A minibinder at the strand edge of protein pyrBI

A loop tyrosine marked the binding site on the target, protein pyrBI from Eubacteriales, where it met both a helix and a strand of a 92-residue minibinder. All structures here were modelled, and every statement about binding is a prediction drawn from those models, not a measurement.

Target sequence: MRRITSACLLQTMRFDNLNGENPEQELEIYCKKLDMKKAAYAIEEKTVQPGGALVVKIKRQYNQYKTDGYLE

Starting binder: GPLSPRELLELEIRRSVDSAIRDITRELSRELGPLEKVEVKSVRVIATAEGGRAVLDIDIELEIVAKGRPYTVDHKVEYVNDNPALAEAAAQ

The two are predicted to dock like this:
Amino acid sequence: MRRITSACLLQTMRFDNLNGENPEQELEIYCKKLDMKKAAYAIEEKTVQPGGALVVKIKRQYNQYKTDGYLE
Amino acid sequence: GPLSPRELLELEIRRSVDSAIRDITRELSRELGPLEKVEVKSVRVIATAEGGRAVLDIDIELEIVAKGRPYTVDHKVEYVNDNPALAEAAAQ
């Protein structure tokens, strides 16, 4: 029988400073979505780009699978 | 004729990779909206035997597009399969 014992996602996301959006606020909104899903996450890198956009690398739990230390 | 242990492992790897891509595609679509593009950039699989079980450590690199924006995603997943023929093949 095949089963998943651990899983993780590493996502690189860009939050633009366009259309009146605040990149830090948009990141906070995304993280609250993860909290509402009860998905564990860790921010690995957070870089402010020229022009104010934010690039973030987020390690996070996927579909409630165990993360086996991926997030630490 | 019946598949060799090596052929069974190759099939299980392909099934596991396809399943992982399908699952992550579905999850990302829920979060980001319809996916306009999904490109598999790389797939790495390490198959080992552990306690009479096959262990597949899969690492998939994807580039996706949703709402005209590209995202880079690295998906790591570990599968365990109790089939002894798969464990035998993975130990080789």
């Amino acid at each position: 029988m095949r089963r998943i014992t651990s899983a993780c996602l590493l996502q690189t996301m860009r939050f633009d400073n366009l259309n009146g959006e605040n990149p830090e606020q948009e990141l906070e909104i995304y993280c609250k979505k993860l909290d509402m899903k009860k998905a564990a996450y860790a921010i690995e890198e957070k870089t402010v780009q020229p022009g104010g956009a934010l690039v973030v690398k987020i390690k996070r739990q996927y579909n409630q699978y165990k993360t086996d230390g991926y997030l630490e | 004729g019946p598949l060799s242990p090596r052929e069974l492992l190759e099939l299980e790897i392909r099934r596991s990779v396809d399943s992982a891509i399908r699952d992550i595609t579905r999850e990302l679509s829920r979060e980001l909206g319809p996916l306009e593009k999904v490109e598999v950039k790389s797939v790495r699989v390490i198959a080992t035997a552990e306690g009479g079980r096959a262990v597949l450590d899969i690492d998939i690199e994807l580039e996706i597009v949703a709402k005209g924006r590209p995202y880079t995603v690295d998906h790591k997943v570990e599968y365990v399969n109790d089939n002894p023929a798969l464990a035998e093949a993975a130990a080789q």

The binder's third strand paired, backbone to backbone, with the target strand running from Arg2 to Met13. Its first helix laid Ile24 against target Leu9 and the loop tyrosine, Tyr62, and presented Glu27 and Glu31 to target Lys37 and Arg60. Each mutant was made from the best design so far, initially the starting binder.

Mutant 1. Changing binder Asn81 to His gave predicted binding probably indistinguishable from that of the starting design. Both side chains, at the end of the third strand, rested against target Arg2, so the ring seemed to add little. The substitution was not kept.

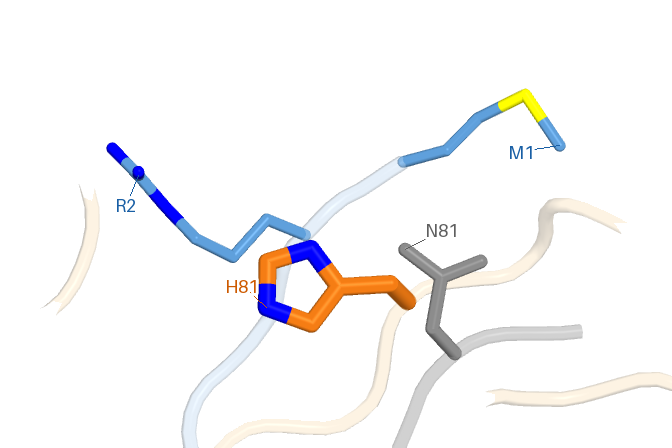
Binder Asn81 to His beside target Met1 and Arg2, with the old side chain gray, the new one orange and target residues blue. Dashes in these pictures mark polar contacts in a single prediction; the text follows the consensus of the predictions, so the two can differ.

Mutant 2. Next to the starting design, the Val73 to Arg mutant was predicted to bind worse. In the third strand, valine had only grazed target Leu9 and Leu10, and arginine merely brushed Gln11 and Thr12, while binder Glu31 lost its hydrogen bond to target Tyr30. A long, charged side chain without a partner may have been hard to accommodate. Valine stayed.

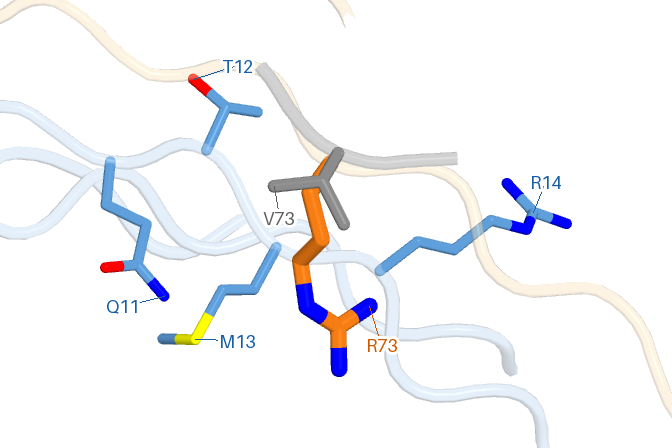
Binder Val73 to Arg near target Gln11, Thr12, Met13 and Arg14, with the old binder laid onto the new pose.

Mutant 3. For binder Glu31 to Arg, the computed effect on binding was strongly negative. This helix glutamate had formed a hydrogen bond to target Tyr30 and salt bridges with Lys37 and Arg60. The mutant could not be placed reliably on the target, so its contacts were unknown, but repulsion from that basic patch was a plausible cause. It was discarded.

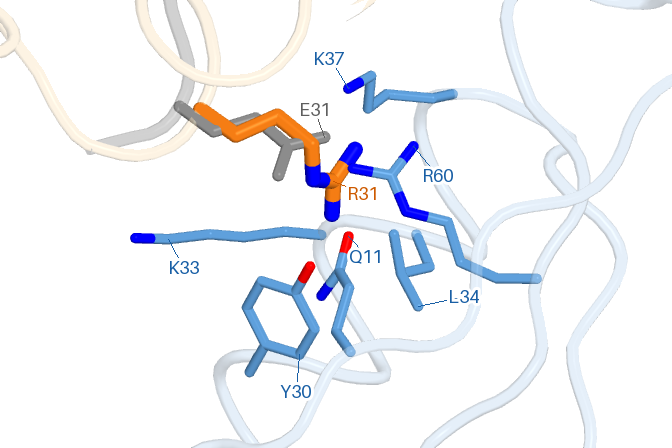
Binder Glu31 to Arg, laid onto the earlier pose, near target Tyr30, Lys33, Lys37 and Arg60.

Mutant 4. Changing binder Arg69 to Val probably left predicted affinity where it was. The arginine, in the third strand, had formed a salt bridge with target Asp16, whereas valine found no lasting partner. That bridge apparently contributed little, as is common for ion pairs that compete with water. The starting design remained the best so far.

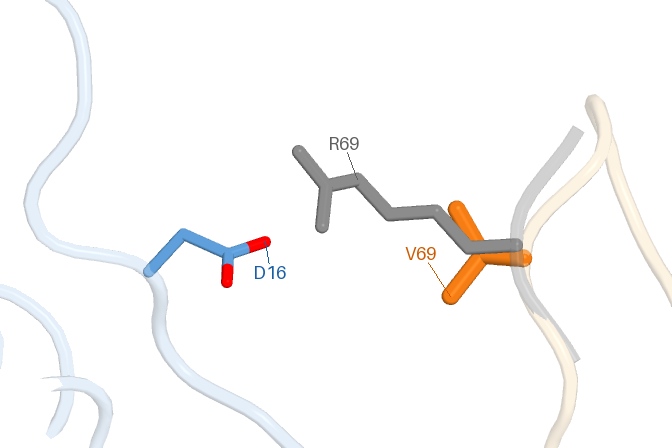
Binder Arg69 to Val near target Asp16.

Mutant 5. Compared with the starting design, a binder combining Ile24 to Phe and Asn81 to Arg was expected to bind worse. Position 24 lost its hold on target Leu9 and Tyr62, position 81 left target Arg2, and binder Asp82 lost its salt bridge with target Arg3. Phenylalanine may have been too bulky, or arginine repelled by the target's arginines, but the effects could not be separated. Neither was kept.

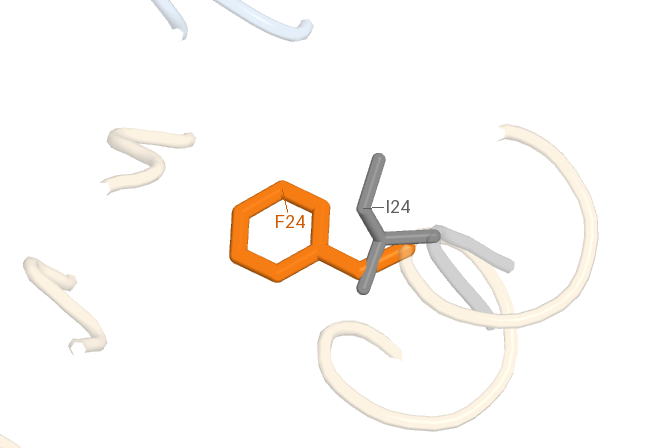
Binder Ile24 to Phe, with the old binder laid onto the new pose and no target residue near enough to draw.

Mutant 6. The computed effect of binder Asp23 to Asn on binding was flat. Either helix residue made a hydrogen bond involving backbone with target Tyr62, which suggested that the contact did not need a negative charge. Aspartate stayed.

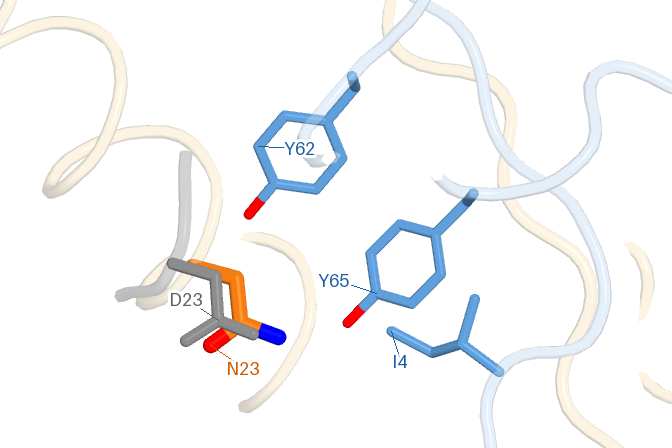
Binder Asp23 to Asn near target Ile4, Tyr62 and Tyr65.

Mutant 7. With binder Tyr79 changed to His, modelled binding was probably no different from that of the starting design. The smaller ring lay against target Arg2 and Ile4 as tyrosine had, and seemed to fill the same role in the third strand. It was not carried forward.

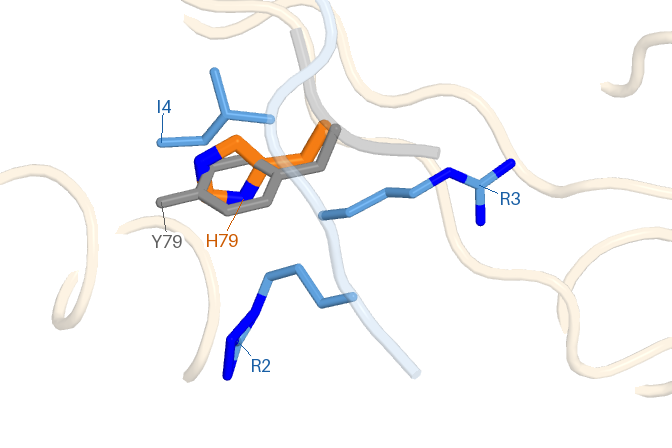
Binder Tyr79 to His beside target Arg2, Arg3 and Ile4.

Mutant 8. Next to the starting design, the Tyr79 to Glu mutant was predicted to bind better. Glutamate preserved the packing against target Ile4 and formed a salt bridge with Arg2, where the rings had only leaned. Its carboxylate probably supplied the advantage, although binder Arg69 also paired with target Glu21, and binder Val73 met target Gln11. Those same contacts had appeared without benefit in mutant 1. This became the best design so far.

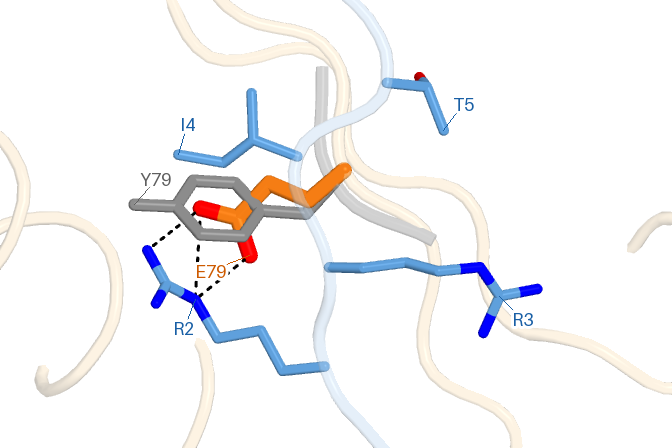
Binder Tyr79 to Glu beside target Arg2, Arg3, Ile4 and Thr5.

Mutant 9. Computed against the Glu79 design, binder Val80 to Tyr was neutral for binding. The strand kept its backbone hydrogen bond to target Arg3 and its contact with Thr5. Packing against Arg3 disappeared, as did that residue's salt bridge with binder Asp82, and the contacts did not reveal why these losses were tolerated. Valine was retained.

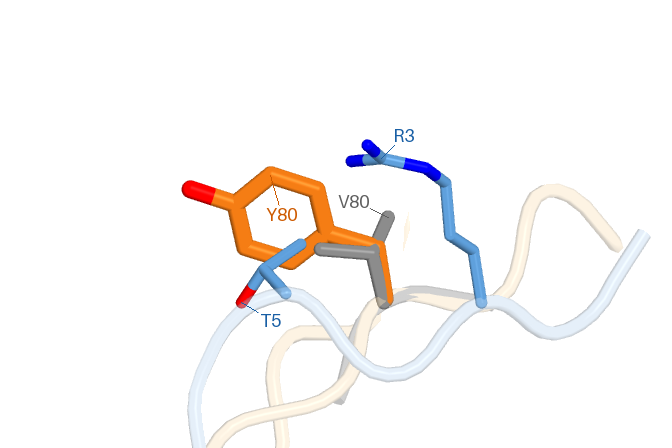
Binder Val80 to Tyr beside target Arg3 and Thr5.

Mutant 10. Changing binder Lys76 to Asn gave a predicted affinity probably level with the best design so far. Both residues paired with the backbone of target Cys8 and touched Tyr70, so this strand position appeared to need neither the length nor the charge of lysine. The substitution was set aside.

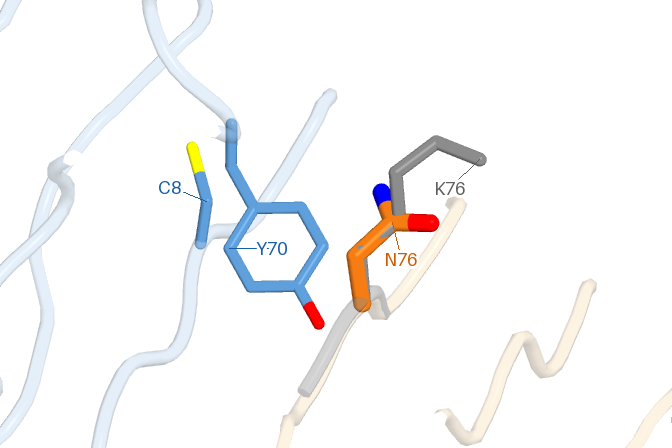
Binder Lys76 to Asn beside target Cys8 and Tyr70.

Mutant 11. Relative to the best design so far, a binder carrying Tyr71 to Gln and Glu78 to Thr was predicted to bind better. Near one end of the third strand, Gln71 kept tyrosine's contact with target Met13 and added a hydrogen bond to Gln11. Farther along, Thr78 preserved the backbone pairing with target Thr5 and Ser6, while its side-chain hydrogen bond moved from Thr5 to Ser6. Binder Ser16 lost a hydrogen bond to target Arg2. Either new polar contact could have helped, and both substitutions were carried forward.

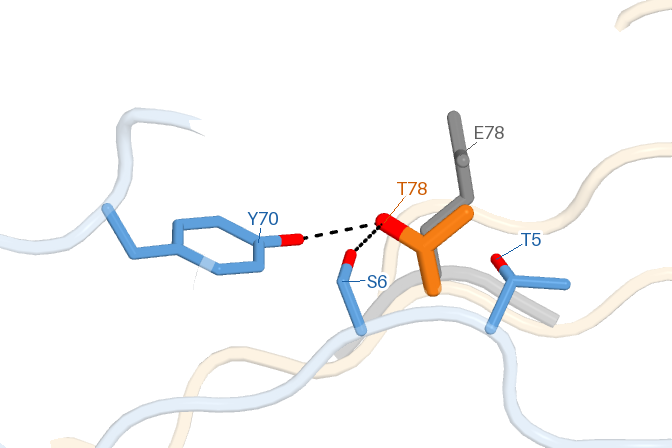
Binder Glu78 to Thr near target Thr5, Ser6 and Tyr70.

Mutant 12. For binder Val73 to Leu together with Lys76 to Val, the computed effect on binding was negative. Leu73 touched target Gln11 as valine had, and Val76 kept the contacts with target Cys8 and Tyr70 while also reaching Leu10. The contacts neither explained the decline nor singled out a substitution, and both were dropped.

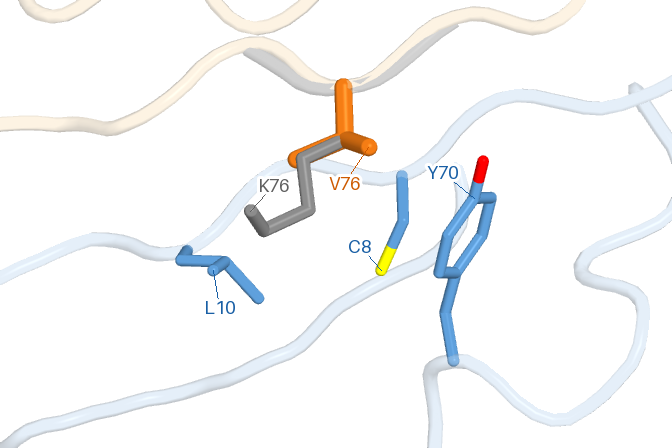
Binder Lys76 to Val beside target Cys8, Leu10 and Tyr70.

Mutant 13. Changing binder Glu31 to Leu probably made no difference to predicted binding. Leucine gave up the hydrogen bond to target Tyr30 and the salt bridges with Lys37 and Arg60, but lay against Lys37 and made a backbone hydrogen bond to Lys33. Binder Glu27 also lost its bridge to target Lys37. Read alongside mutant 3, this suggested that the position could spare a negative charge but poorly tolerated a positive one. Glutamate stayed.

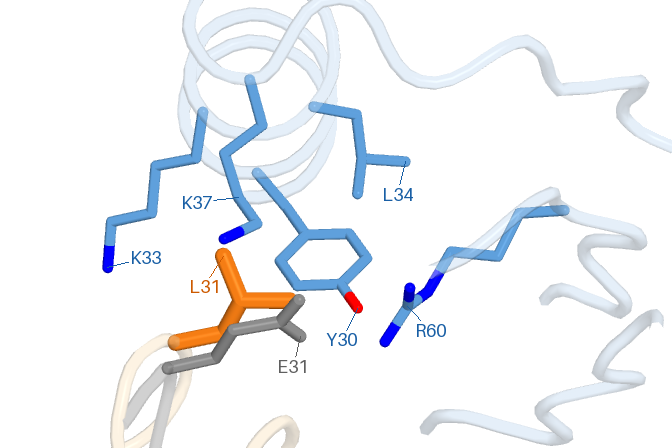
Binder Glu31 to Leu near target Tyr30, Lys33, Lys37 and Arg60.

Mutant 14. Next to the best design so far, the Glu79 to Leu mutant was expected to bind far worse. The salt bridge with target Arg2 and the packing against Arg2 and Ile4 vanished, and the binder shifted, bringing Leu79 against target Tyr62. Binder Ile24 also parted from target Leu9. Since tyrosine, histidine and glutamate had all stayed beside Arg2, a polar group here may have helped to hold the strand in place. Leucine was rejected.

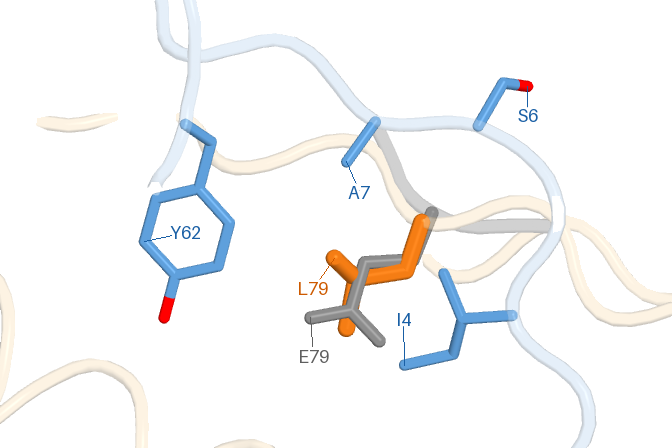
Binder Glu79 to Leu near target Ile4, Ser6, Ala7 and Tyr62, with the old binder laid onto the new pose.

Mutant 15. The computed effect of binder Thr72 to Ile on binding was positive. Its backbone pairing with target Thr12 was unchanged, but other contacts rearranged. Binder Val73 moved from target Gln11 to Leu9, and binder His75 switched its hydrogen bond from target Tyr62 to the Cys8 backbone. In the helix, Asp23 regained its bond to target Tyr62, while Glu27 lost its bridge to target Arg60. Isoleucine favors strand geometry and may have acted indirectly, as its own contacts offered no explanation. This became the best design so far.

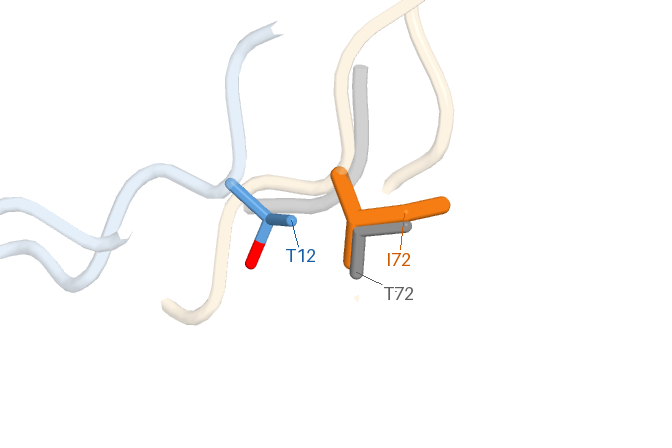
Binder Thr72 to Ile opposite target Thr12.

Mutant 16. Compared with that design, a binder with Asp23 to Met and Ile72 to His was predicted to bind worse. Methionine traded the hydrogen bond to target Tyr62 for packing against Ile4, Tyr62 and Tyr65. His72 still paired with target Thr12, but binder Val73 lost target Leu9 and binder His75 lost the target Cys8 backbone. This partial reversal of the previous rearrangement pointed toward position 72, without excluding an effect of methionine. Neither substitution was kept.

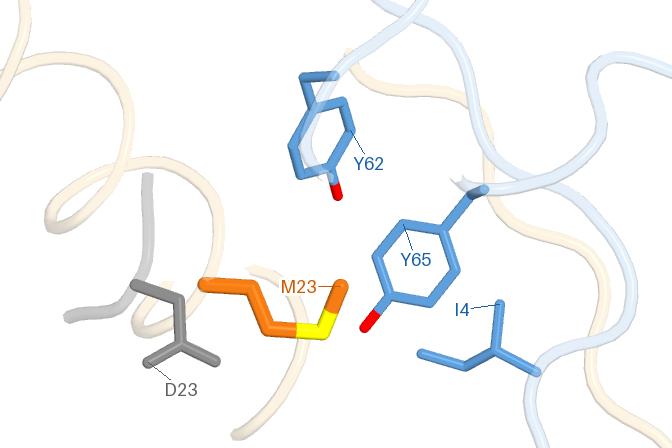
Binder Asp23 to Met near target Ile4, Tyr62 and Tyr65.

Mutant 17. With binder Gln71 changed to Thr, modelled binding was probably looser than in the best design so far. Glutamine had hydrogen-bonded to target Gln11 and rested on Met13, whereas threonine only skimmed them, apparently for lack of reach. Binder Asp23 and Ile24 also lost contacts with target Tyr62. Glutamine was retained.

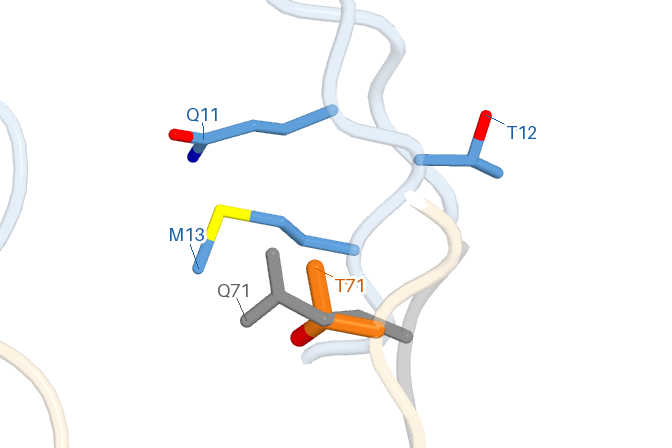
Binder Gln71 to Thr near target Gln11, Thr12 and Met13.

The best design overall was mutant 15, which carried Tyr71 to Gln, Thr72 to Ile, Glu78 to Thr and Tyr79 to Glu. Its interface was modelled with confidence, and it was predicted to bind far better than the starting design.

Final binder: GPLSPRELLELEIRRSVDSAIRDITRELSRELGPLEKVEVKSVRVIATAEGGRAVLDIDIELEIVAKGRPQIVDHKVTEVNDNPALAEAAAQ

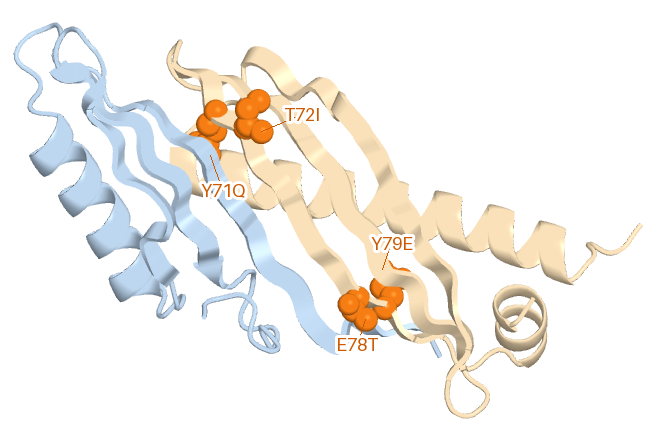
The final complex, with the target pale blue, the binder pale orange and the side chains that differ from the start as orange spheres.

The predictions favored a binder strand paired along the target backbone from Met1 to Thr12, with side chains matched to their neighbors. At binder position 79 they preferred glutamate, able both to pair with target Arg2 and to lie against Ile4. Isoleucine was preferred at 72, and glutamine, long enough to reach target Gln11 and Met13, surpassed threonine at 71. Threonine at 78 was favored only in company with Gln71. In the helix, the best design kept the hydrophobic Ile24 against target Leu9 and Tyr62, and acids facing target Lys37 and Arg60, although leucine served about equally at 31.

Binder positions 23, 69, 76, 80 and 81 each tolerated the single substitution tried there. The predictions weighed most heavily against arginine at 31, facing the target's basic patch, and leucine at 79, and also against arginine at 73. Phe24 with Arg81, Leu73 with Val76, and Met23 with His72 were disfavored as pairs in the binder, even where they added hydrophobic contact.